# Nanobody variants against a Bacillota YkgJ family cysteine cluster protein

The starting design was a 126-residue nanobody that sat mostly against loops of its target, a YkgJ family cysteine cluster protein, using all three CDRs and part of its framework.

Target sequence: MGDLPCKGCKGLCCGPVPISERELRHIKKHIKKMPAKRRDSLKNQQRFLGTCIFFDEANDCCGIHPVRPAICRAFGHHQNLVCFRKPEAASAKTYYPDEKAVGTLSIDFTWKDFG

Starting nanobody: QVQLVESGGALVQPGGSLRLSCAASGFTENIALTRWYRQAPGKEREWVAAEASRGGRTTYEDSVKGRFTISRDDARNTVYLQMNSLKPEDTAVYYCAAWELRYVGGSDRFNNSLHWGQGTQVTVSS

In silico complex, binder last:
Amino acid sequence: MGDLPCKGCKGLCCGPVPISERELRHIKKHIKKMPAKRRDSLKNQQRFLGTCIFFDEANDCCGIHPVRPAICRAFGHHQNLVCFRKPEAASAKTYYPDEKAVGTLSIDFTWKDFG
Amino acid sequence: QVQLVESGGALVQPGGSLRLSCAASGFTENIALTRWYRQAPGKEREWVAAEASRGGRTTYEDSVKGRFTISRDDARNTVYLQMNSLKPEDTAVYYCAAWELRYVGGSDRFNNSLHWGQGTQVTVSS
């Protein structure tokens, strides 16, 4: 599916999402490999209430793009996950997760859980 | 399942007040976060205010802080945006959005659904 128009978006749709244990482990590994300067820059950004803790406001992108949870990869392409800036990308299908969630990113898991 | 309808937009003079409503229908107990956005003609949509359903925490964009107040009436499943001291730059279509987190397929699975309303026009002009 084509890219969503996230540049200039300021993370309007980037909110709390459920994640599986596998996804949590992948994100933890990615954060551990991230240069400390980059990690601190991402960690310390001021965000509007409910915006994902990993949204990179300086660059208008997901700060963990290579390891995005499955729901984030599906975002914008399902009727229950519509991107406001490209609503025509959404199909009539409803997204459902394939894996058991262990919690909600940005609510149950915050930067203190990722070092 | 969850549907959002905004209302209350109107034409008002500078310095005036309006109260917008975001009425939710369906099973609203799974809504974790409600936000107000606005979009002026030719501009990008921007944050206005947010309310977390648990804990009552609210947050406002700097340009509306002190003038706008978000509140909720649980009996009516409605979130309000009280807008005071309105300025011409507040002219926009105002939208509400809700993040729903609910169990799917069993007690330990959650899914996220983002619901948008259709918008209500606020015009502030002399």

Numbering is sequential along each chain and follows no antibody scheme. CDR1 and CDR2 gathered around target F48 to T51, while CDR3 reached across target C13, P16, P18, I71 and P97. In the framework, Y37 and W47 covered target L12, R45 and W116 met target F84, and E44 formed a salt bridge with target R85. Every structure and binding outcome here was computed rather than measured. Each mutant was built on and compared with the reference, meaning the best design up to that point.

Mutant 1. R57F and W99S replaced a CDR2 arginine lying against target L49 and a CDR3 tryptophan covering target C13, G15 and P16. Incorporating them was predicted to reduce affinity, and neither was kept. No reliable pose emerged. Serine could hardly cover the same surface as tryptophan, though either swap may have been responsible.

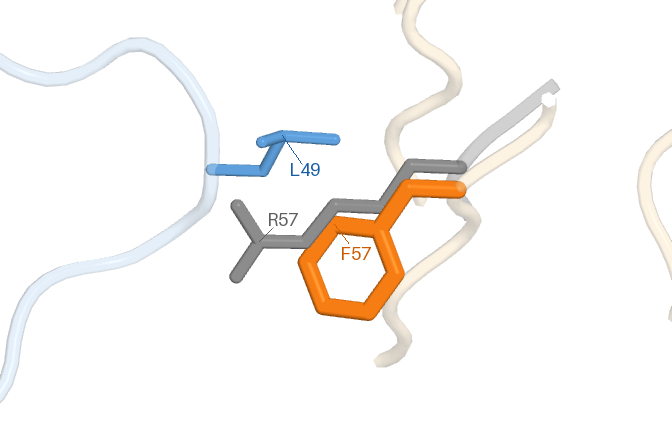
R57F overlaid on the earlier pose beside target L49, with the old side chain gray, the new one orange and the target blue. These views use one predicted model apiece and draw its polar contacts as dashes; a bond that most other predictions lack is treated as absent in the text.

Mutant 2. T59L changed a CDR2 contact with target F48 and L49, and N111K changed a CDR3 residue that hydrogen-bonded to the target Y95 backbone and touched P97. Predicted binding deteriorated, so the reference stood. The mutant could not be placed with confidence, leaving the cause open.

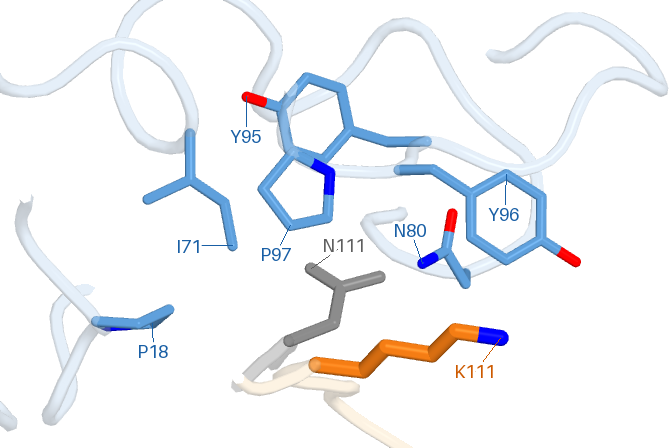
N111K overlaid on the earlier pose, near target Y95, Y96 and P97.

Mutant 3. N112Y enlarged a CDR3 residue resting on target P18 and I71. The prediction read as a probable gain in affinity, and this became the reference. The tyrosine kept both contacts, reached target L81 and hydrogen-bonded to the target P16 backbone, while its own backbone bonded to target N80. Binder F110 also picked up target I71. The ring likely filled a hydrophobic patch that asparagine had only partly covered.

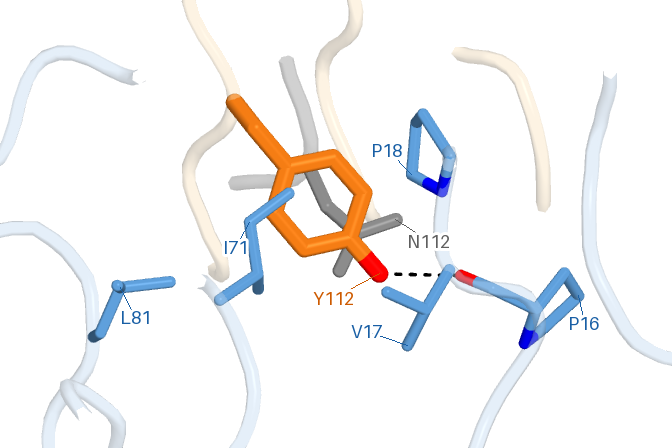
N112Y among target P16, V17, P18, I71 and L81.

Mutant 4. L33D altered a CDR1 leucine now touching target P16, and F110E altered a CDR3 ring against target P18, I71, P97 and A101. Judged against the reference, the pair conferred greatly diminished predicted binding and was dropped. There was no dependable pose. Both swaps put charge at nonpolar contacts, a plausible cost that this mutant could not divide between them.

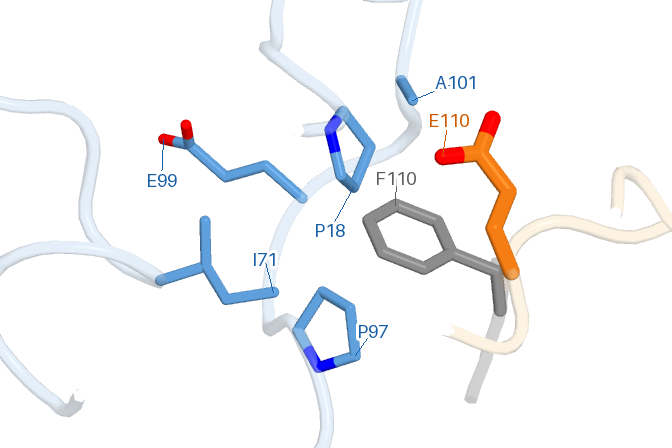
F110E with target P18, I71, P97 and A101.

Mutant 5. W99F, F110W and Y112L changed three CDR3 aromatics. W99 had touched target C13, while F110 and Y112 shared target P18 and I71. The binder was modelled as likely looser than the reference, which stayed. F99 only grazed the target, and W110 traded target I71 and P97 for G103 and T104. L112 lost target P18 and the hydrogen bond to P16, which may have contributed.

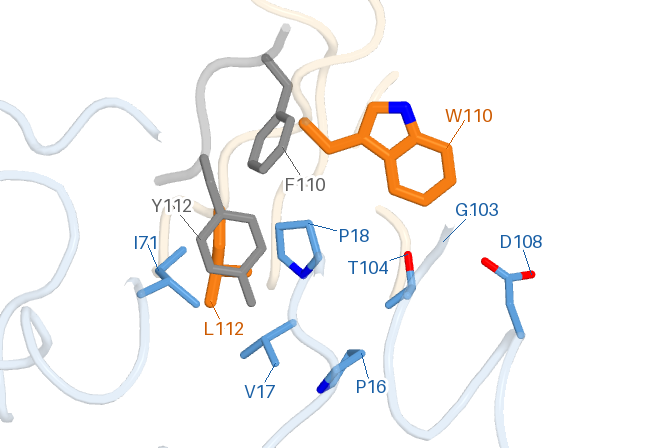
Y112L and F110W with target P16, P18, I71, G103 and T104.

Mutant 6. W99N and S113Q, both in CDR3, replaced the tryptophan on target C13 and a serine that brushed target N80. These swaps were predicted to reduce affinity sharply and were discarded. No pose was trustworthy, but the result fitted a need for a large nonpolar side chain at binder position 99, without isolating it.

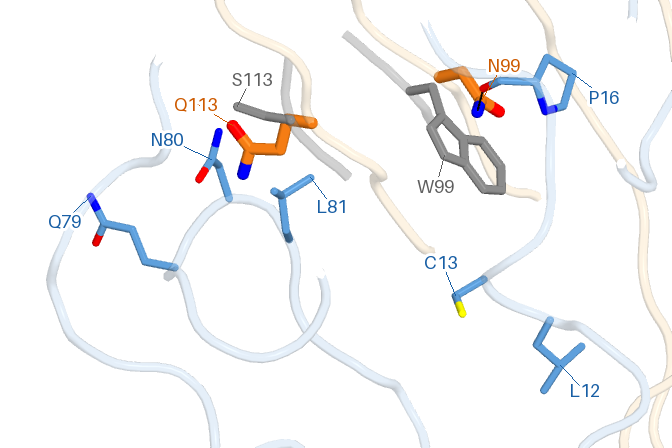
W99N and S113Q with target L12, C13, P16 and N80.

Mutant 7. F110I alone replaced the CDR3 ring lying on target P18, I71, P97 and A101. Computed binding was essentially unchanged, and the reference kept its phenylalanine. Isoleucine held only target P18 and A101, suggesting that a smaller hydrophobic side chain was enough here.

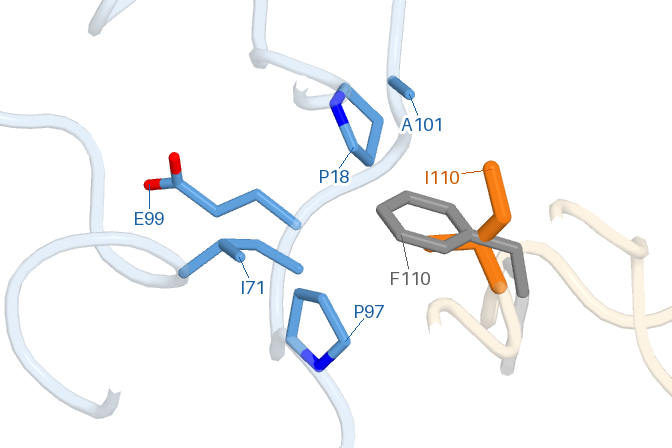
F110I with target P18, I71, P97 and A101.

Mutant 8. A32I enlarged a CDR1 alanine with no consistent contact, and Y112H replaced the tyrosine spanning target P16, P18, I71, N80 and L81. The prediction pointed to a probable loss in affinity, and both were set aside. I32 reached target P16, but H112 retained only target I71. Binder L33 also lost target P16, and binder F110 lost target I71. The shorter, more polar histidine probably filled the site poorly, although A32I could have shared the blame.

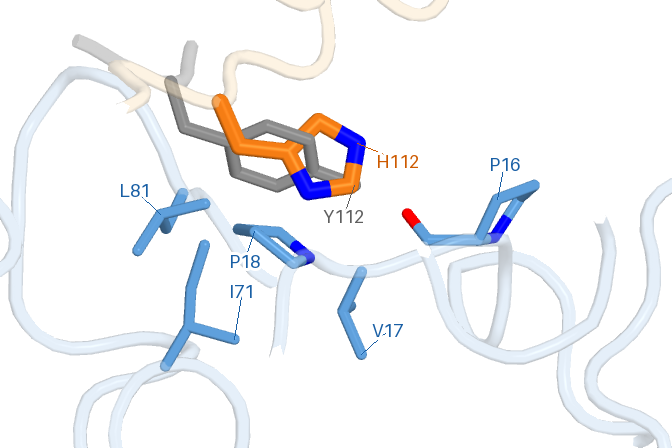
Y112H among target P16, V17, P18, I71 and L81.

Mutant 9. R35F replaced a CDR1 arginine hydrogen-bonded to the backbone of target L12 and G50, and S113T changed the serine skimming target N80. Against the reference, modelled binding was much diminished, and neither swap was retained. The pose was uncertain. A phenyl ring cannot donate hydrogen bonds to backbone carbonyls, making R35F the likelier cause.

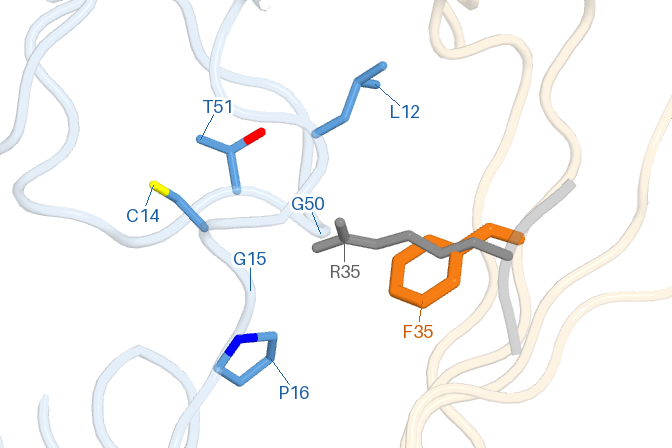
R35F with target L12, P16, G50 and T51.

Mutant 10. A32L, F110E and N111W changed the unengaged CDR1 alanine, the ring on target P18, I71, P97 and A101, and an asparagine now against target Y96. The binder was predicted to be tighter and became the reference. W111 spread over target N80, T94 and Y96, E110 lay against target K100, and L32 lightly met target P16, T104 and I107. Binder S113 gained a hydrogen bond to the target N80 backbone, while binder R35 lost its bond to target G50. No single swap could be credited, but glutamate was evidently tolerable at 110, perhaps because it lay beside a lysine.

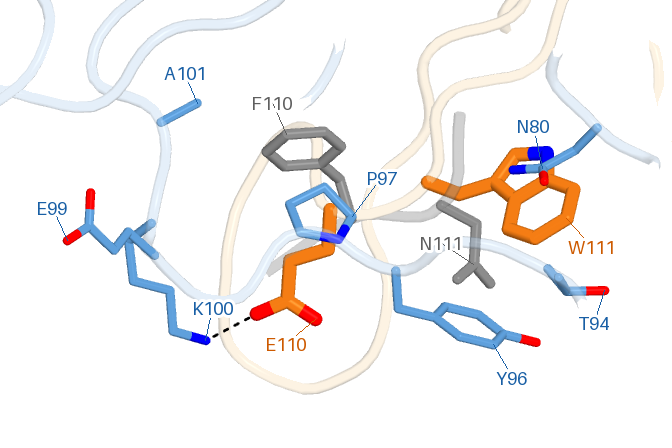
F110E and N111W with target N80, T94, Y96 and K100.

Mutant 11. R35S shortened the arginine that hydrogen-bonded to target T51 and the backbone of target L12 and L49. S107Y changed a CDR3 serine with no stable contact. Incorporating both was expected to cut affinity severely, so the reference held. No convincing pose was found. As in mutant 9, losing the arginine's hydrogen bonds was the likely explanation, since serine lacks the reach to replace them.

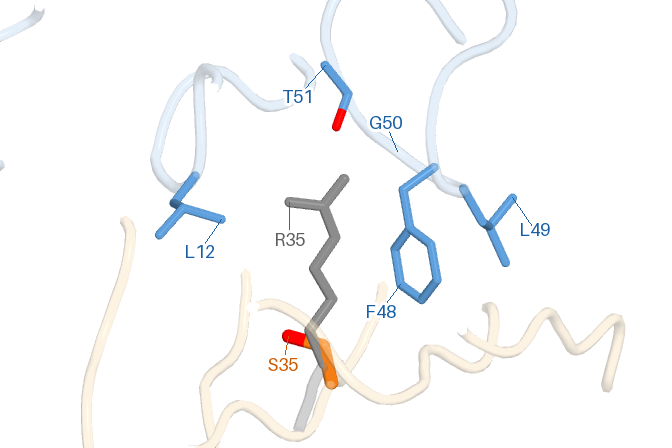
R35S overlaid on the earlier pose, near target L12, L49, G50 and T51.

Mutant 12. L33D alone replaced the CDR1 leucine nestled against target P16, L49 and G50. Relative to the reference, predicted binding deteriorated steeply, and the swap was rejected. Although no reliable pose showed why, stripping water from a carboxylate against this nonpolar patch was probably costly. L33D might therefore have sufficed to explain mutant 4.

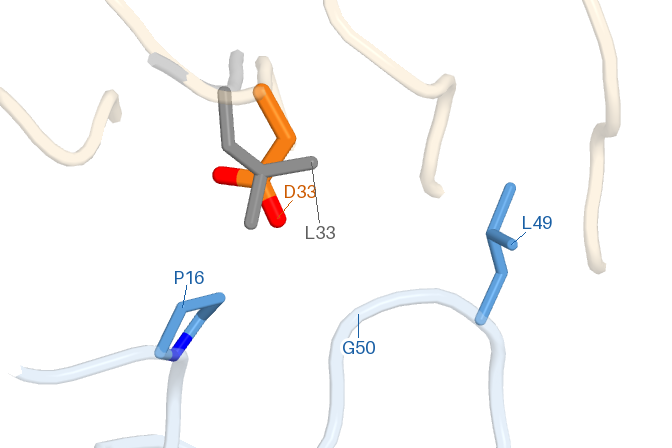
L33D with target P16, L49 and G50.

Mutant 13. R102G removed a CDR3 side chain with no lasting contact, and W111N put asparagine back in place of the tryptophan on target N80, T94 and Y96. The modelling indicated a probable gain in affinity, and both were carried forward. G102 stayed clear of the target, and N111 touched only target Y96. Binder A52 gained target L49, while binder S113 lost its bond to target N80. These contacts did not explain the gain; glycine may have let the loop settle more easily.

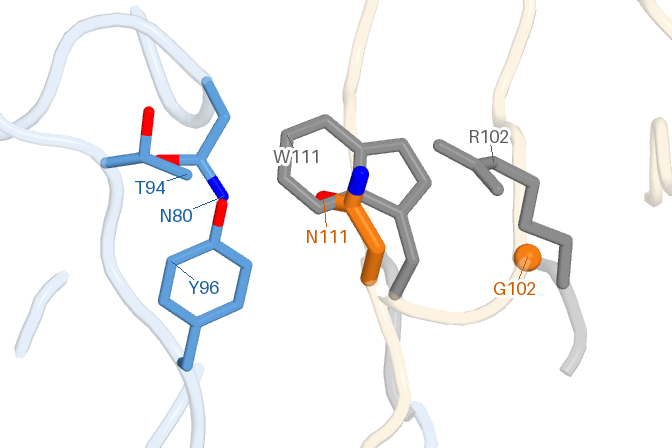
W111N and R102G with target N80, T94 and Y96.

Mutant 14. R54L replaced a CDR2 arginine that touched target I107 and formed a salt bridge with target D108. E110I replaced the glutamate, now resting on target A101 and bonded to its backbone. Judged against the reference, the pair conferred improved predicted binding and was adopted. L54 only grazed target I107, I110 contacted target P18, P97 and A101, and binder D108 met target K100. Renewed hydrophobic contact at 110 plausibly outweighed the lost polar bonds, though the swaps were not separated.

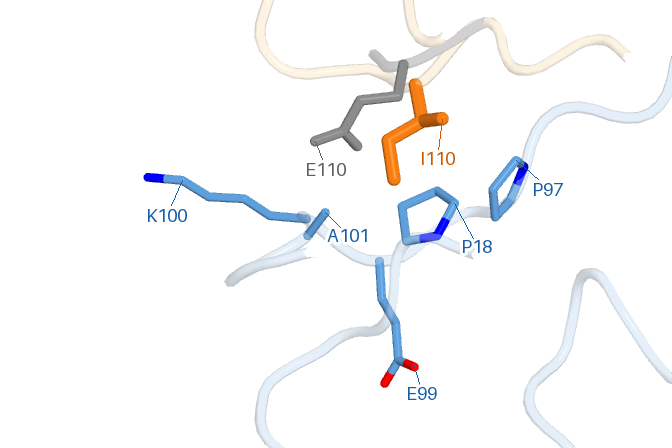
E110I with target P18, P97, K100 and A101.

Mutant 15. T59I changed the CDR2 threonine on target F48 and L49. In CDR3, V104S changed a contact with target Y96, and L114V shortened a leucine on target C13 and F75. The binder was computed to be far looser than the reference, and none was kept. I59 held its contacts, but S104 left the target, and V114 lost target C13 while keeping F75 and its backbone bond to target N80. Binder L32 also lost target P16 and I107, and binder R35 its bond to target L49. Trimming two hydrophobic side chains may have loosened the wider fit.

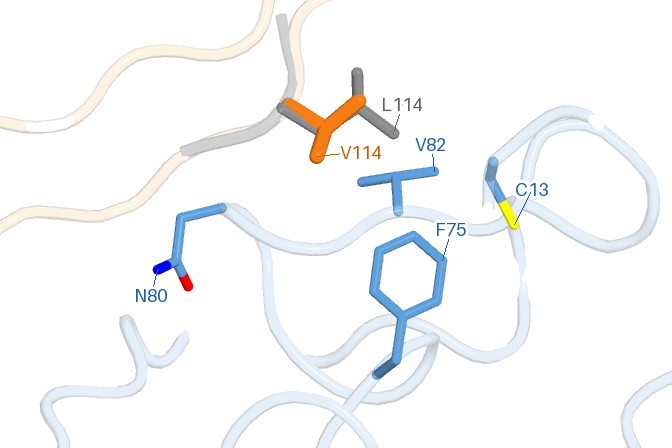
L114V with target C13, F75, N80 and V82.

The best design overall was mutant 14, predicted to bind far better than the start, with a confidently modelled interface. It carried A32L, R54L, R102G, F110I and N112Y.

Final nanobody: QVQLVESGGALVQPGGSLRLSCAASGFTENILLTRWYRQAPGKEREWVAAEASLGGRTTYEDSVKGRFTISRDDARNTVYLQMNSLKPEDTAVYYCAAWELGYVGGSDRINYSLHWGQGTQVTVSS

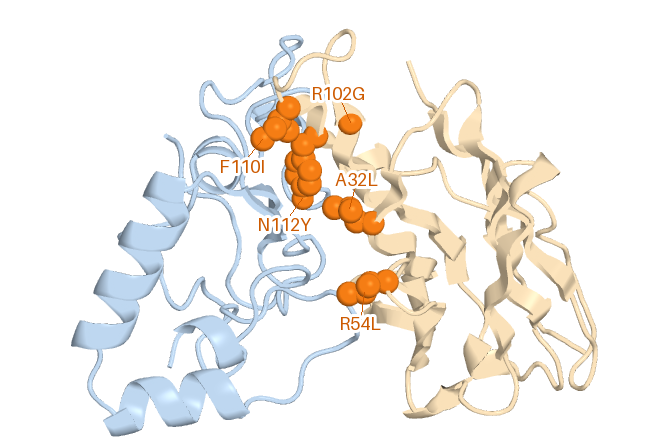
The whole final complex, with the target pale blue, the binder pale orange and side chains that differ from the start as orange spheres.

For this target, the predictions favored hydrophobic coverage combined with hydrogen bonds to exposed loop backbone. Single swaps gave the clearest evidence, supporting tyrosine at binder position 112, spanning target P16, P18, I71 and L81, and leucine over aspartate at binder position 33, beside target P16 and G50. Combined swaps suggested keeping binder R35 for its hydrogen bonds, W99 and L114 for their bulk around target C13, and V104 against target Y96. Binder position 110 was more forgiving, with isoleucine matching phenylalanine, and 111 did not need a large ring. The framework contacts with target L12, F84 and R85 persisted but were never varied. The changes the predictions argued against were negative charge at binder position 33, replacing R35, and smaller side chains at 99, 112 and possibly 114.